Biochemist: The target is the PRC barrel domain of ribosome maturation factor RimM from Dehalococcoides mccartyi: KGVYYDFQLIGLEVTDLSGNRIGQIKEILHMPSNDIYVSSYGAKEALIPAVKDVVKEINLQKGQVIIDPIPGL

The starting nanobody, numbered sequentially along its chain, is: EVQLVESGGGLVQAGGSLRLSCAASGFTYKIDLETWYRQAPGKEREWVAAINIDGIANYADSVKGRFTISRDNSKNTVYLQMNSLKPEDTAVYYCNVVDLTRAGKPKEYWGQGTQVTVSS

Structural biologist: All structures and binding effects here are computed, not measured.

Biochemist: What happens with D54Y+A57F+E108L?

Structural biologist: Binder D54 grazes target K44 and E45, A57 grazes target P69 and I70, and E108 rests on target M31 and hydrogen-bonds to S33. Computed binding goes down sharply, so the starting design stays. No reliable pose emerges, and no single replacement can be blamed.

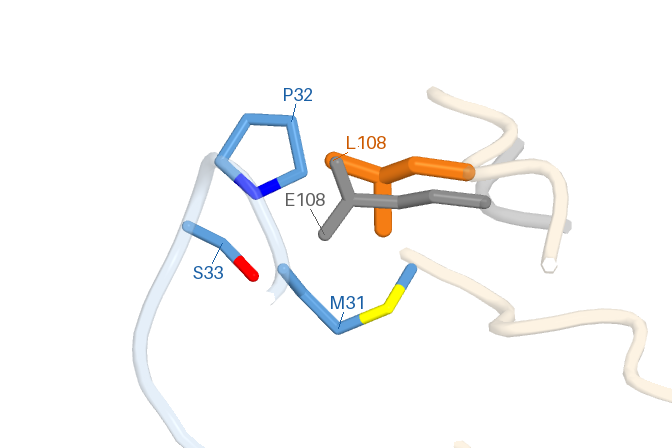
E108L overlaid on the earlier pose, with the old side chain gray, the new orange, and target M31, P32 and S33 blue. Here and below, any dashes link polar atoms that lie close in one sampled model; the text counts only contacts that most of the models share.

Biochemist: And D32E+L33V+L100G?

Structural biologist: Binder D32 skims target L47, while L33 lies against target I36 and L47, and L100 against target L29 and L47. The set is predicted to be severely damaging and is dropped. The pose is uncertain, but shrinking both leucines plausibly uncovers a hydrophobic patch.

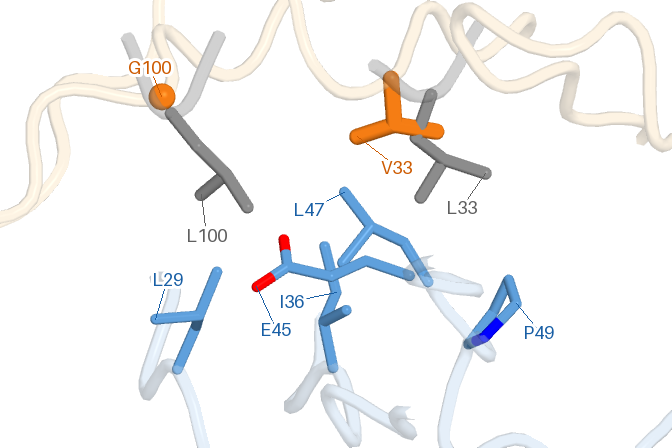
L33V and L100G beside target L29, I36 and L47.

Biochemist: What about P106D?

Structural biologist: The proline sits against target L29 and M31. Computed binding holds level, and proline stays. Aspartate finds no lasting partner, but binder K107 meets target M31 and binder G55 gains a backbone hydrogen bond to target G72, perhaps compensating.

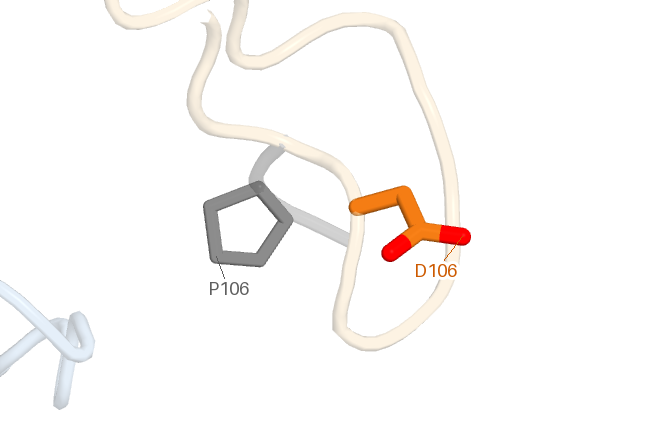
P106D, with the old binder overlaid on the new pose.

Biochemist: How does Y59Q fare?

Structural biologist: The tyrosine touches target P71. The replacement is predicted to be tolerated, but is not kept. Glutamine makes no consistent contact, suggesting that the ring contributes little here.

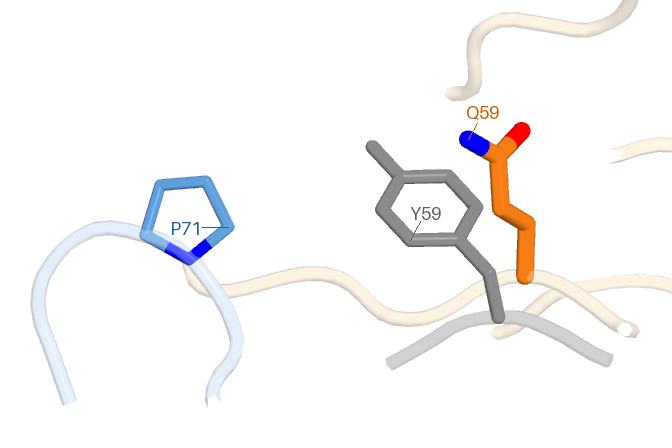
Y59Q near target P71.

Biochemist: And N52M?

Structural biologist: The asparagine touches target L47 and hydrogen-bonds to its backbone. Predicted binding is about the same, so asparagine remains. Methionine lies against target A46 and L47, possibly making up for the lost bond with nonpolar contact.

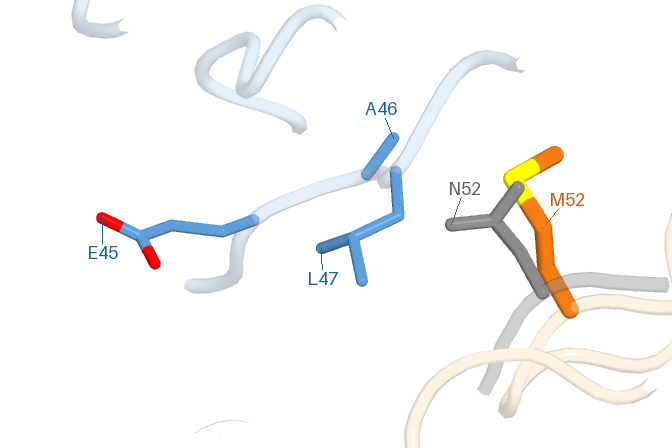
N52M beside target E45, A46 and L47.

Biochemist: What does L100R do?

Structural biologist: The leucine covers target L29 and L47. Computed binding goes up, making this the best design so far. Arginine keeps both contacts and adds a salt bridge to target E45, while binder V98 reaches target M31. Arginine's hydrocarbon stem and positive tip seem to suit a greasy patch with an acidic rim.

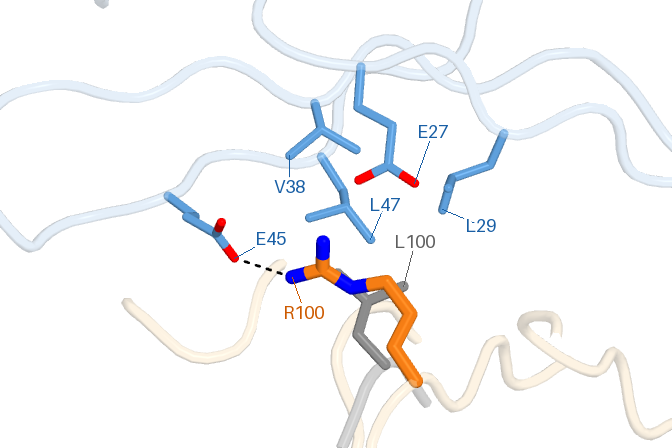
L100R among target L29, E45 and L47.

Biochemist: And R100S at that same position?

Structural biologist: The arginine spans target L29, L47 and E45. The variant is predicted to bind more weakly, so arginine stays. Serine appears too short to reach those partners, and binder N52 also loses its hold on target A46 and L47.

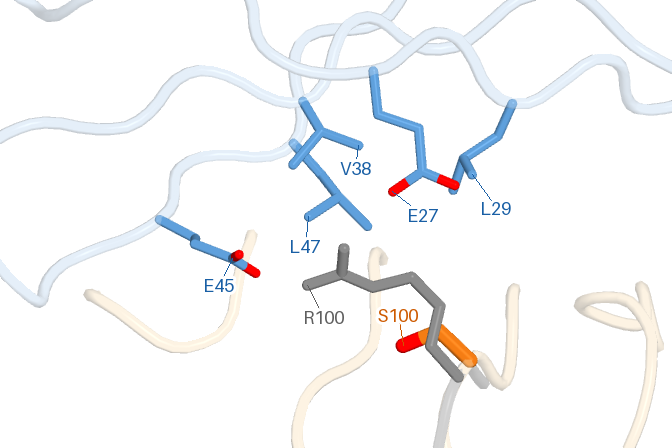
R100S among target L29, E45 and L47.

Biochemist: What comes of I56M?

Structural biologist: The isoleucine, in CDR2, only brushes target P69 and I70. This step is predicted to be strongly advantageous and is carried forward. Methionine settles against target A46 and P69, and binder D54 gains a salt bridge to target K44. A flexible, unbranched chain probably reaches surface that isoleucine cannot.

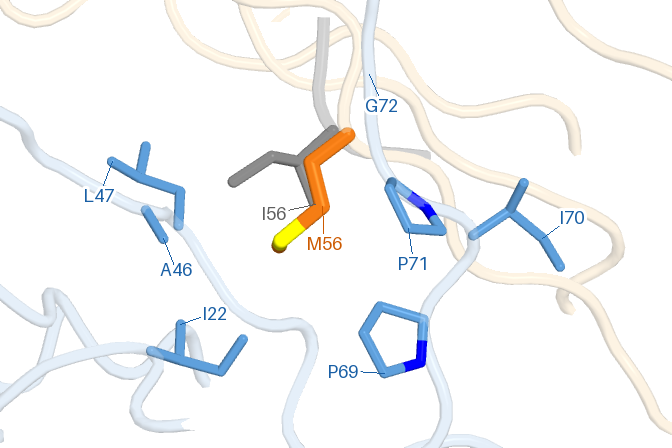
I56M near target A46, P69 and I70.

Biochemist: How about G55L+N58F+K107Y?

Structural biologist: Binder G55 skims target I70 through G72, N58 touches target V54 and P69, and K107 grazes target M31. Computed binding goes up, and all three are kept. L55 meets target G72 with a backbone hydrogen bond, F58 adds target I48 and P49 to the old contacts, and Y107 stays peripheral. The extra nonpolar contact may outweigh losses such as binder D54's salt bridge, though this step isolates no replacement.

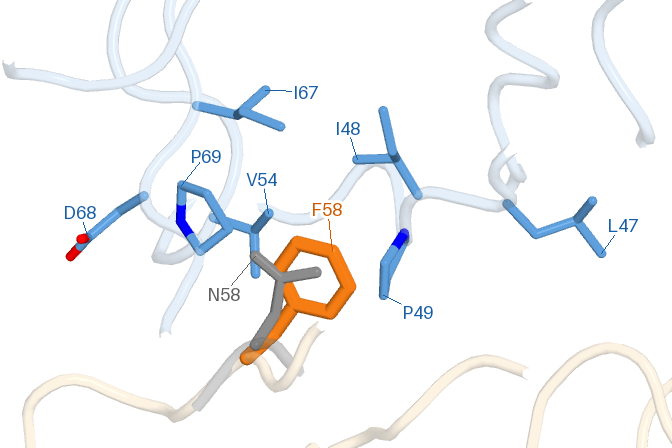
N58F among target I48, P49, V54 and P69.

Biochemist: What follows from I51F+M56H+V98Y?

Structural biologist: Binder I51 brushes target G72 and L73, M56 now lies against target I22 and P69, and V98 touches target I36. The variant is predicted to bind far more weakly and is discarded. F51 reaches target G72 and Y98 adds target L29, M31 and L47, while H56 loses target I22. More contact evidently need not help. Crowding or histidine's polarity could be responsible, but the contacts do not settle it.

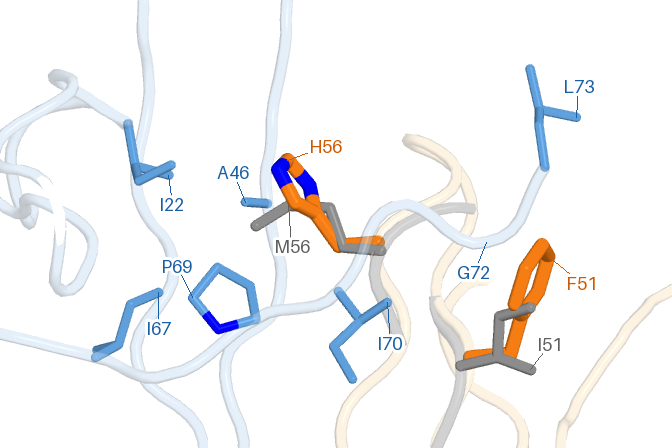
M56H and I51F near target I22, P69 and G72.

Biochemist: And D54K+M56W+Y59H?

Structural biologist: Binder D54 grazes target E45 and A46, M56 contacts target I22 and P69, and Y59 rests on target I70. Computed binding goes down, and none is kept. K54 touches target A46, W56 meets target I22, A46 and I48 but leaves P69, and H59 only skims target D53 and I70. A looser grip on the target's P69 and I70 may be the cost.

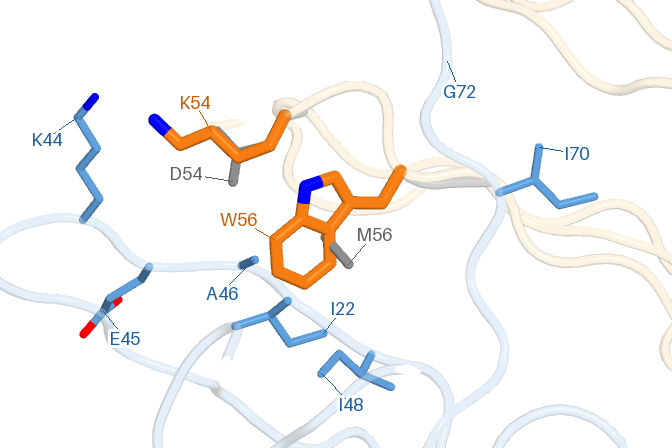
M56W and D54K near target I22, A46 and I48.

Biochemist: What does L55H change?

Structural biologist: The leucine lies against target G72, and their backbones share a hydrogen bond. Histidine is predicted to be tolerated, with no gain, so leucine remains. The bond survives without the packing, suggesting that leucine's particular side chain is dispensable.

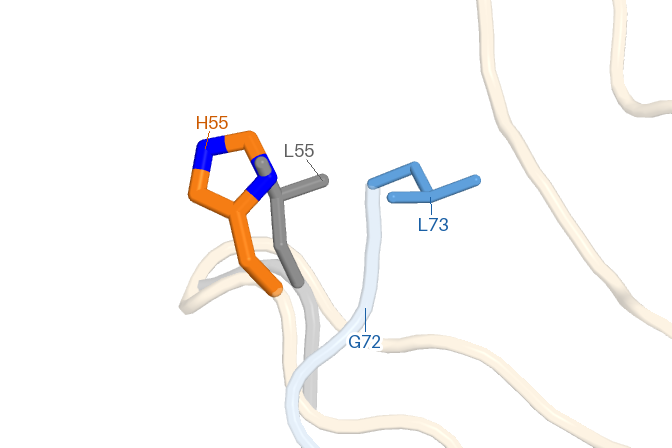
L55H beside target G72 and L73.

Biochemist: How does D32E+I53L+L55Y do?

Structural biologist: Binder D32 brushes target L47, I53 has no regular partner, and L55 holds target G72. The combination is predicted to bind more tightly and becomes the best design so far. E32 and L53 remain marginal, while Y55 keeps the backbone bond and covers target G72 and L73. Binder M56 also trades target P69 for A46. The ring's broader reach is a plausible reason, though the three replacements are not separated.

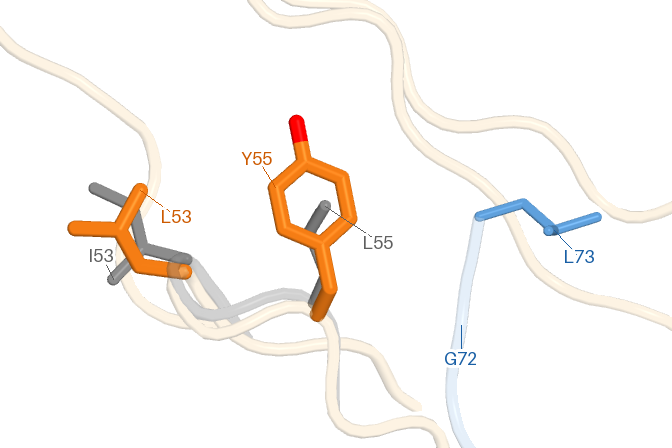
L55Y and I53L with target G72 and L73.

Biochemist: And E108M?

Structural biologist: The glutamate touches target M31 and P32 and hydrogen-bonds to S33. Computed binding hardly moves, and glutamate stays. Methionine lies against target M31 and S33, perhaps offsetting the loss of that bond and of binder Y37's bond to the same serine.

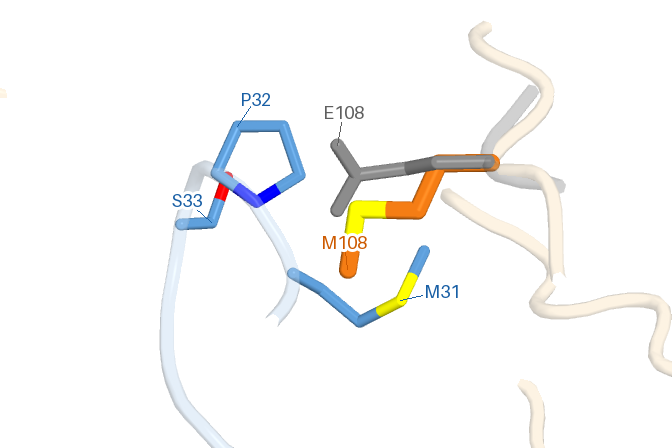
E108M beside target M31, P32 and S33.

Biochemist: What about F58Q?

Structural biologist: The ring nestles among target I48, P49, V54 and P69. The replacement is predicted to be damaging, so phenylalanine remains. Glutamine, like the original asparagine, touches only the latter two, which suggests that this hydrophobic site prefers a large nonpolar side chain.

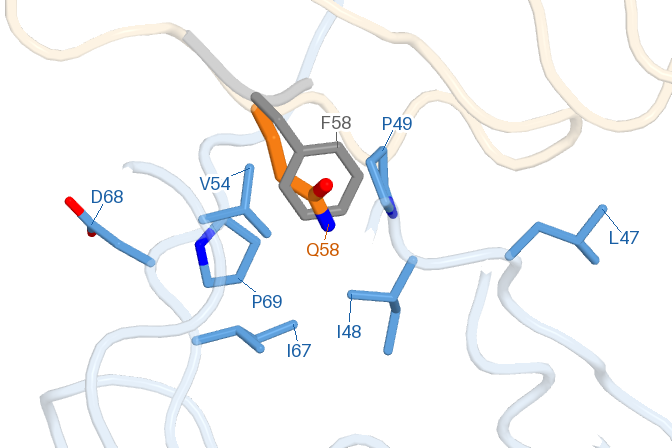
F58Q among target I48, P49, V54 and P69.

Biochemist: And E32D+Y55G+A57P?

Structural biologist: Binder E32 skims target L47, Y55 holds target G72 and L73, and A57 shares a backbone hydrogen bond with target I70. Computed binding goes down steeply, and the set is rejected. D32 stays marginal, and P57 keeps the bond while touching target I70. G55, however, disengages, and binder S70 and R71 both lose target L73. Release of the target's tail is a likely cause, although strain from proline cannot be excluded.

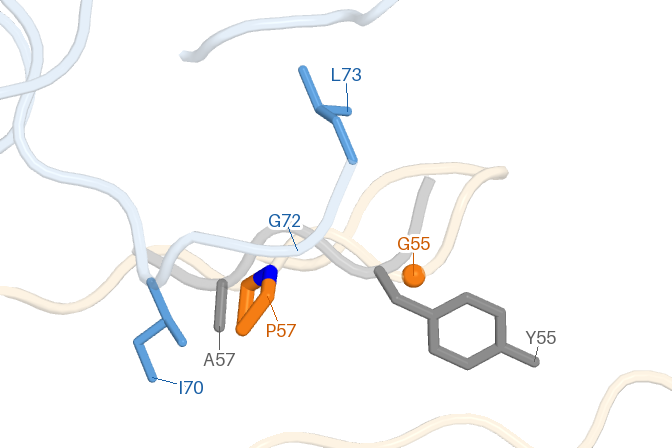
A57P and Y55G beside target I70, G72 and L73.

Biochemist: Which design is best overall?

Structural biologist: It carries D32E+I53L+G55Y+I56M+N58F+L100R+K107Y and is predicted to bind far more tightly than the start, with a confidently modelled interface: EVQLVESGGGLVQAGGSLRLSCAASGFTYKIELETWYRQAPGKEREWVAAINLDYMAFYADSVKGRFTISRDNSKNTVYLQMNSLKPEDTAVYYCNVVDRTRAGKPYEYWGQGTQVTVSS

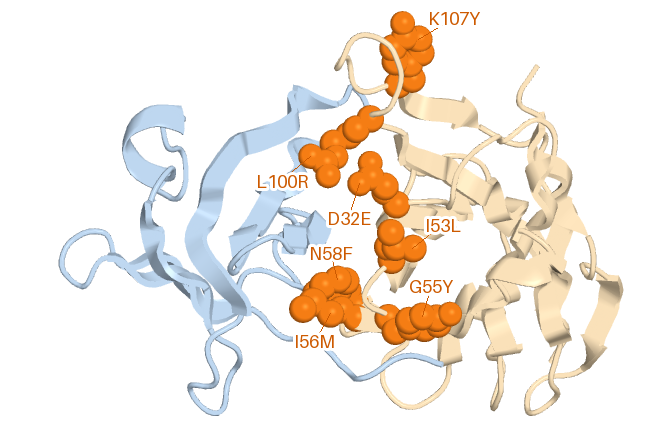
The final complex, with the target pale blue, the binder pale orange and the replaced side chains as orange spheres.

Biochemist: So what does this target want from a binder?

Structural biologist: The predictions favor a CDR2 that combines hydrophobic packing with backbone pairing. That means flexible methionine at binder position 56 near target I22 and A46, and phenylalanine at 58 against target I48, P49, V54 and P69. Tyrosine at 55, on less direct evidence, suits the target's tail, where binder positions 55, 57 and 71 make backbone hydrogen bonds. In CDR3, they favor arginine at 100, long enough to cover target L29 and pair with E45.

Binder L33, W47 and V98 supply further nonpolar contact and Y37 supplies hydrogen bonds, though none is tested alone. Binder positions 52, 59, 106 and 108 each tolerate a replacement. The predictions argue against short side chains at 100 and polar amides at 58. More tentatively, because these come in combinations, they also disfavor glycine at 55, rings at 56 or 98, and a smaller side chain at 33.